Nanobody mutants against Arabidopsis glycosyltransferase family protein 64 C3

The target was glycosyltransferase family protein 64 C3 from Arabidopsis thaliana, possibly a single domain of it. The site combined helices rich in arginine and lysine with loops carrying aspartates and some hydrophobic side chains.

Target sequence: DPDPCDATNQREFQKLRSDQITVLINGYSEYRIPLLQTIVASYSSSSIVSSILVLWGNPSTPDQLLDQLYQNLTQYSPGSASISLIQQSSSSLNARFLPRSSVDTRAVLICDDDVEIDQRSLEFAFSVWKSNPDRLVGTFVRSHGFDLQGKEWIYTVHPDKYSIVLTKFMMMKQDYLFEYSCKGGVEMEEMRMIVDQMRNCEDILMNFVAADRLRAGPIMVGAERVRDWGDARNEEVEERVRDVGLSSRRVEHRKRRGNCIREFHRVMGKMPLMYSYGKVVNSVGEQGLCRKAGKLVFCDRD

Starting nanobody: EVQLVESGGGLVQPGGSLRLSCAASGFTFSDYWMSWVRQAPGKGLEWVASISGSGGYTYYVDSVKGRFTISRDNAKKSLYLQMNSLRAEDTAVYYCARELYYDSSGEGYFDYRGQGTLVTVSS

This is the structural model for those sequences.
Amino acid sequence: DPDPCDATNQREFQKLRSDQITVLINGYSEYRIPLLQTIVASYSSSSIVSSILVLWGNPSTPDQLLDQLYQNLTQYSPGSASISLIQQSSSSLNARFLPRSSVDTRAVLICDDDVEIDQRSLEFAFSVWKSNPDRLVGTFVRSHGFDLQGKEWIYTVHPDKYSIVLTKFMMMKQDYLFEYSCKGGVEMEEMRMIVDQMRNCEDILMNFVAADRLRAGPIMVGAERVRDWGDARNEEVEERVRDVGLSSRRVEHRKRRGNCIREFHRVMGKMPLMYSYGKVVNSVGEQGLCRKAGKLVFCDRD
Amino acid sequence: EVQLVESGGGLVQPGGSLRLSCAASGFTFSDYWMSWVRQAPGKGLEWVASISGSGGYTYYVDSVKGRFTISRDNAKKSLYLQMNSLRAEDTAVYYCARELYYDSSGEGYFDYRGQGTLVTVSS
């Protein structure tokens, strides 16, 4: 698609498919291809997935490897979802949010090549999104905060509130692709440039876009089973040499993302991020404890 | 083919200074964050410092702040580490490393490292 911002790529919401989603999944590292193939196979087996677009961001990857990857993706994915492999013209993280004419669903799922959630949890997330189509819906969340001592915005984790959904699993209205990539004038151009300079923070910028447009925070959903190979804390045994100084790199990571928040705030002249509270889970039957006949039992139970 | 070649290590007394260099080739150097990592004898690898593609952002591990300065010259495709006020604890093999990119989980990693250059700080 030579001009992803062409107005013909911005379809009316009501004319898009409401019963299914399109998955947009990034790939870059040849090392992660086995994980990518596993994740694609998993999501393709779900009846709610119409198509999966694998967005390959490494421009140096040989065409022969990409051809083999495409064959493997289609041969080993058992569902009816169509699978496409798109070689991106650059390694920019902003490119994951480009509008694409092949996306014909109201919802898109943005995800990474090293995180998988189970099919029932995927379907549950879609149900929550259908009830809240203007909100970002995801399973991994973080927060902005204001550091009173340093008098600056920071990237952090609060125990009881959040404002940022991560691209590990981010379900959203496809309109946000246009909002991110094609609108907002010189302010958005500068913020996308910051993402490119940092090689980071496209997820935070999408959260800024959604929060500014909607004036509401995102929705966190629970998942029954999560496999997250990108978080080194989840590995039981090291099977390769790990990154150096992991704990100090985690602090550095938070500082870099805090820098992004401060830069986006500076460019926009406001802080549009809003807090949300609570996690939506697929569990109805447990509503705390009540005293019945001298015993503590779950309330509202038959 | 990506290549990273470190140089500038040597023997130095405590309180002294060294400047490490890393020559890069095989990729668009200015597009990538670069880092220095080090490995002391018998220890695991330790991240030391990182610098953005443009050079506008720098980060350091606490133990070297104020003593070490990371810099780059994109025209020469070179990365540098100026090490001042060296201590015996700085003795290590120093590696130049290229960052792949950070994903949303906040975990970044290095996809290429050089052969390393040895820095020995002793009397």

Residues were numbered sequentially along each chain, without an antibody numbering scheme. Every structure and effect on binding here was a model's prediction, plausible but never measured. Each mutant was compared with the parent sequence, meaning the best design up to that point.

The first mutant carried Y32H, A88S, S105D and L118Q, and computed binding fell sharply. In the parent sequence, Y32 in CDR1 lay against target R199, S105 in CDR3 grazed target K168, G230 and H253, and framework residues A88 and L118 had no consistent contact. The mutant could not be placed reliably on the target, so its contacts could not show which mutation did the damage. All four were dropped.

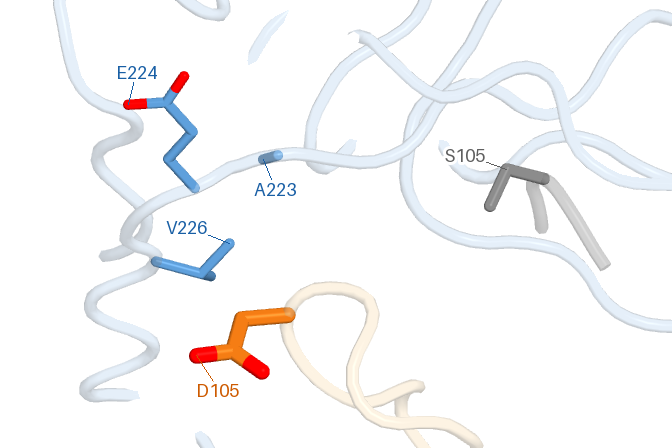
S105D near target A223, E224 and V226, with the old binder laid onto the new pose, the old side chain gray, the new one orange and target residues blue. Here and below, any dashes link polar atoms that lie close in one sampled model; the text follows the consensus of the predictions, so the two can differ.

Combining L45R, S50D and S105G left predicted affinity about the same. Framework L45 had only brushed the target, whereas R45 formed backbone hydrogen bonds with target V244 and G245. In CDR2, D50 replaced serine's hydrogen bonds to target R249 and E252 with salt bridges to R249 and R256, but brought a negative charge close to E252. G105 remained peripheral. The parent sequence was kept.

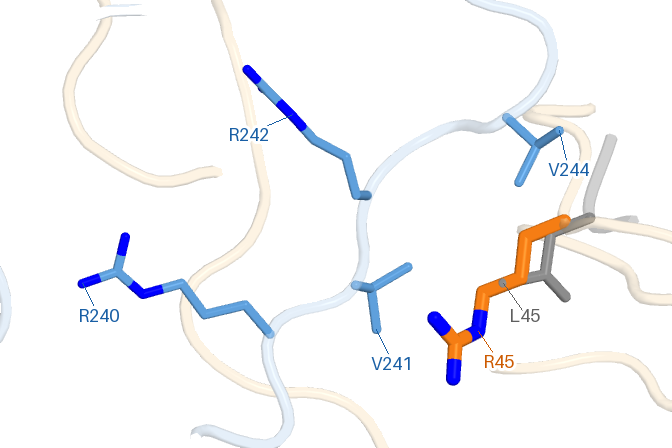
L45R beside target R240, V241, R242 and V244.

The framework mutations V5Q, R113W and L118Q came out level in the prediction and were not retained. Binder positions 5 and 118 stayed clear of the target, and W113 just reached target R240 and V244, where arginine had made no stable contact. These positions were probably too peripheral to matter much.

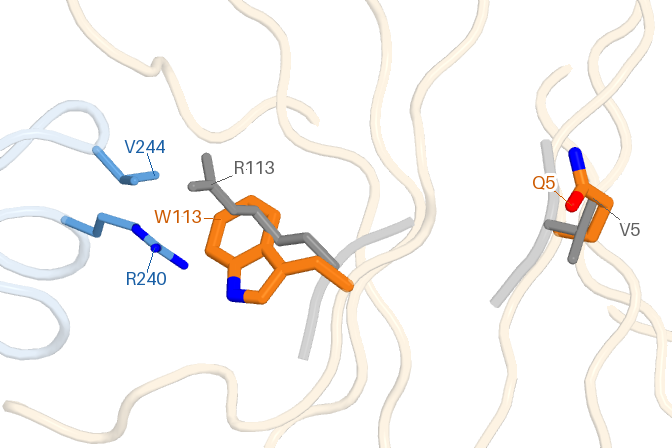
R113W and V5Q, shown with target R240 and V244.

S50D alone made no appreciable difference to computed binding. The aspartate again exchanged serine's hydrogen bonds for salt bridges to target R249 and R256, while binder Y102 lost its packing against R256. Repulsion from neighboring target E252 may have offset the attraction. Serine stayed in the parent sequence.

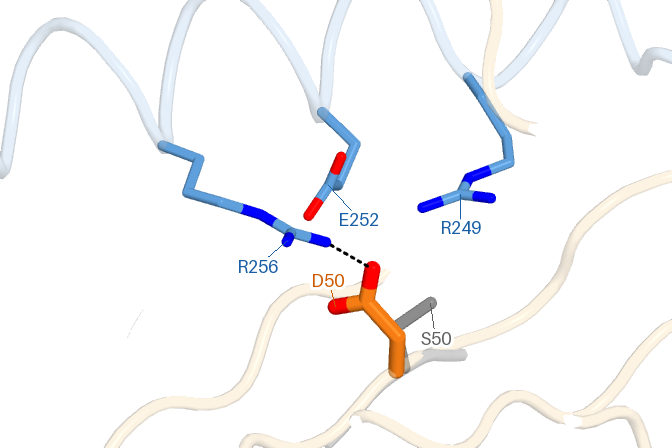
S50D among target R249, E252 and R256.

Pairing S105D with R113W was expected neither to enhance nor to reduce affinity, and the pair was set aside. Unlike the loosely placed serine, D105 formed a salt bridge with target R142, and W113 gained packing against target R240. The pose shifted, however, and binder E99 lost its salt bridge to target R249. With S105D and L118Q now each tolerated in another combination, Y32H looked the likeliest cause of the first mutant's fall, although it was never separated from A88S.

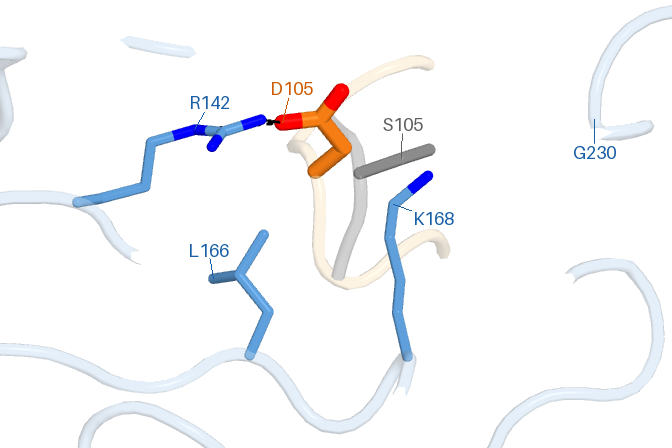
S105D with target R142, L166, K168 and G230.

With Y59F, D103G, S105D and G106K, computed binding went up. In CDR3, D103 had paired with target R32 but sat close to the like charge of target D114, and glycine removed both interactions. K106, replacing a glycine that made little contact, formed salt bridges with target D112 and D114 despite the nearby positive R32. D105 paired with target R142 and R257 and hydrogen bonded to Y155 and H253. In the shifted pose, F59 in CDR2 kept tyrosine's packing against target K255 and R256, left E252, and reached M198 and N259. Better charge matching along CDR3 was a plausible explanation, though no mutation could be credited alone. This mutant became the parent sequence.

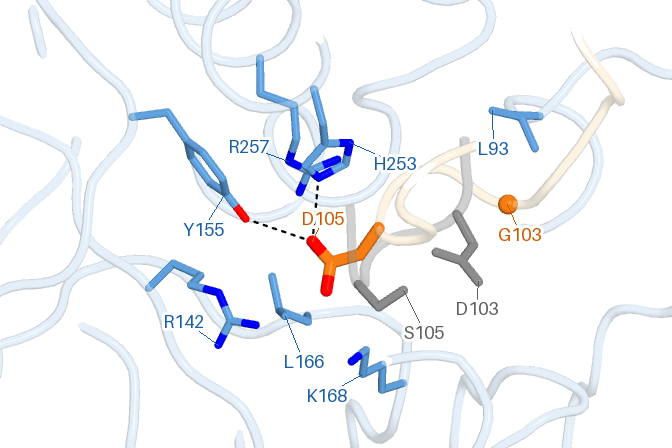
S105D and D103G with target L93, R142, Y155, H253 and R257.

On that background, Y101L in CDR3 held predicted affinity steady. Tyrosine had rested against target R199, and leucine also reached Y28 and S91. The binder moved, and its D105 lost contacts with target R142 and Y155, perhaps cancelling the added packing. The mutation was not kept.

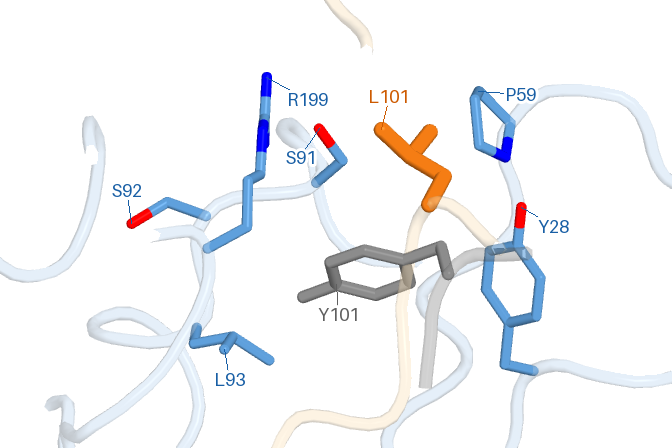
Y101L near target Y28, S91, L93 and R199.

Y101F came out neither ahead nor behind in the prediction. Phenylalanine likewise extended the packing to target Y28 and S91, and its backbone hydrogen bonded to R199. The pose again moved, costing the salt bridge between binder D105 and target R142. The tyrosine hydroxyl seemed dispensable, but the parent sequence stood.

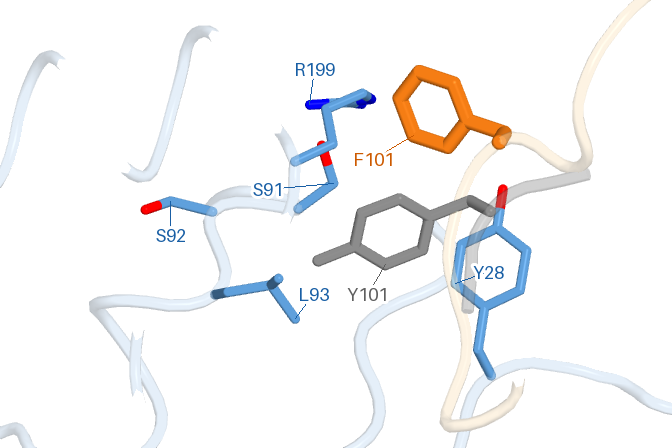
Y101F near target Y28, S91, S92, L93 and R199.

The CDR3 mutations Y102E and Y109W together came out ahead in the prediction. Y102 had hydrogen bonded to target R32, whereas glutamate formed a salt bridge with it and lay against Y28. Y109 had leaned on target R242, while the larger tryptophan ring settled against R249 and E252 in a helix. The charge pair, the broader ring or both could have outweighed the loss of binder D105's salt bridge to target R142. Both mutations entered the parent sequence.

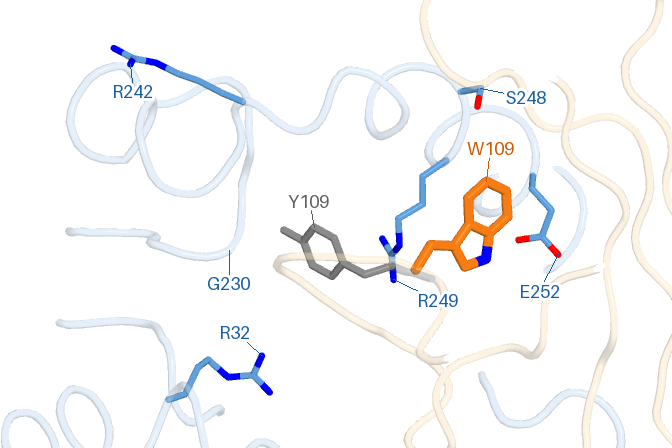
Y109W with target R242, S248, R249 and E252.

Computed binding was essentially unchanged by Y101W. In this parent sequence, tyrosine already contacted target Y28, S91 and R199 and hydrogen bonded to S91. Tryptophan kept those partners and added a hydrogen bond to Y28, but binder E102 lost its own packing there. The bigger ring apparently fitted without adding anything overall, and it was not adopted.

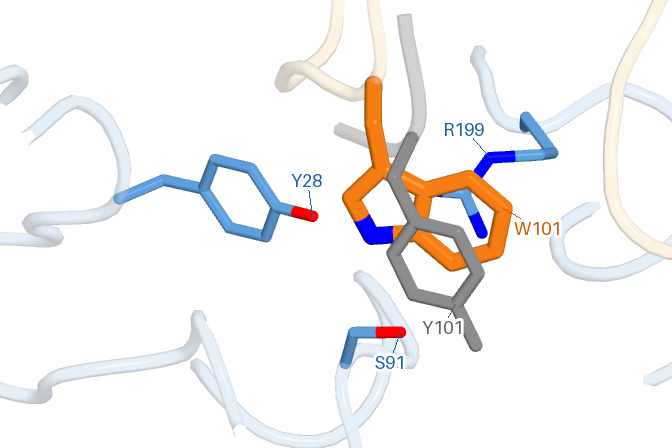
Y101W against target Y28, S91 and R199.

L45R by itself tied with the parent sequence in the prediction. Leucine had skimmed target V244, G245 and S248, while arginine made a salt bridge with D243 and a backbone hydrogen bond with G245. As the pose shifted, binder W47 and Y57 lost packing against target V251 and N259 respectively, which may have balanced the gains. Leucine was retained.

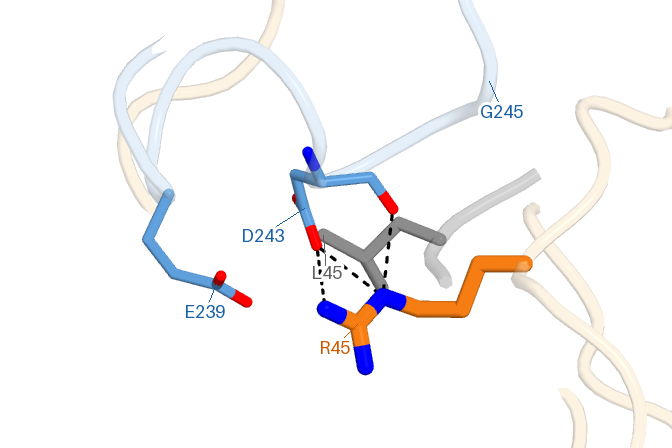
L45R beside target E239, D243 and G245.

A mutant with Y101F and S104G was expected to bind about as well as the parent sequence. S104 had no lasting contact, whereas the glycine backbone hydrogen bonded to target E202 and R257. In the altered pose, F101 stayed on target R199 but traded Y28 and S91 for R256. This looked like an even exchange, and the pair was not carried forward.

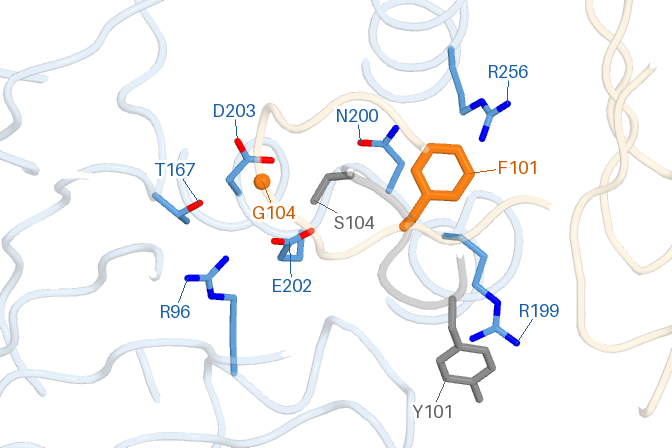
S104G and Y101F near target R199, E202 and R256, with the old binder laid onto the new pose.

S104G with the reversion W109Y also left computed binding where it was. G104 again reached target E202 and R257, and Y109 contacted target R233 and R240 in place of tryptophan's R249 and E252. Either tryptophan was not essential to the earlier gain or glycine compensated for its removal. The parent sequence was unchanged.

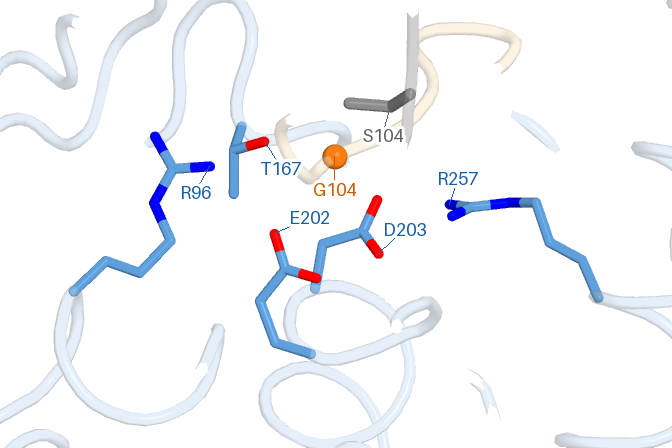
S104G near target E202, D203 and R257, with the old binder superimposed on the new pose.

Together, S50D and Y101F were expected to enhance affinity. S50 by now only grazed target E252, and aspartate packed against it and made a salt bridge to target R256, despite the like charge of E252. F101 kept tyrosine's packing against target Y28, S91 and R199, giving up the hydrogen bond to S91 and gaining a backbone one to R199. Each mutation had been neutral alone in an earlier parent sequence, so the gain presumably depended on their combination or on the changed background. One possibility was that serine no longer had hydrogen bonds to lose, but the contacts did not settle this. Both mutations were kept.

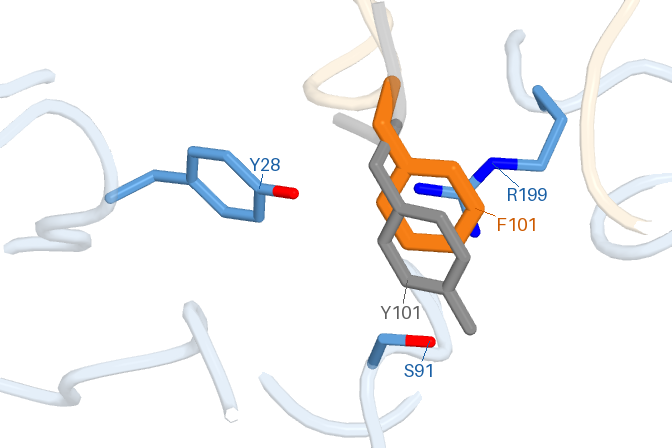
Y101F against target Y28, S91 and R199.

That mutant was the best design overall and came out far ahead of the starting nanobody in the prediction, with a confidently modelled interface. It carried S50D, Y59F, Y101F, Y102E, D103G, S105D, G106K and Y109W.

Final sequence: EVQLVESGGGLVQPGGSLRLSCAASGFTFSDYWMSWVRQAPGKGLEWVADISGSGGYTFYVDSVKGRFTISRDNAKKSLYLQMNSLRAEDTAVYYCARELFEGSDKEGWFDYRGQGTLVTVSS

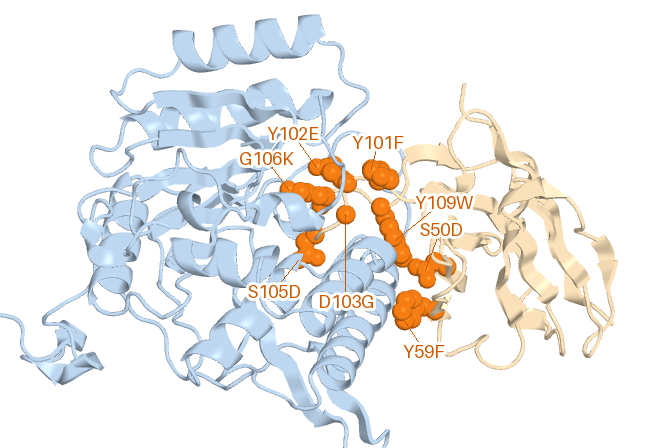
The whole final complex, with the target pale blue, the binder pale orange and side chains that differ from the start as orange spheres.

For this target, the predictions favored aromatic packing combined with locally matched charges. Binder W33, Y57 and F59 covered the region around target M198, while W47 and W109 lay along the helix bearing target E252. Binder position 101 accepted leucine and each aromatic residue tried near target Y28, S91 and R199. The favored design placed acids at binder positions 50 and 99 facing target R256, glutamate at 102 facing target R32, aspartate at 105 by target H253, and lysine at 106 facing target D112 and D114, with glycine replacing the acid at 103. Every predicted gain came from a combination of mutations. Arginine at binder position 45 and tryptophan at 113 added contacts without raising computed binding. More tentatively, the predictions argued against placing an acid beside target D114 or replacing binder Y32 with histidine.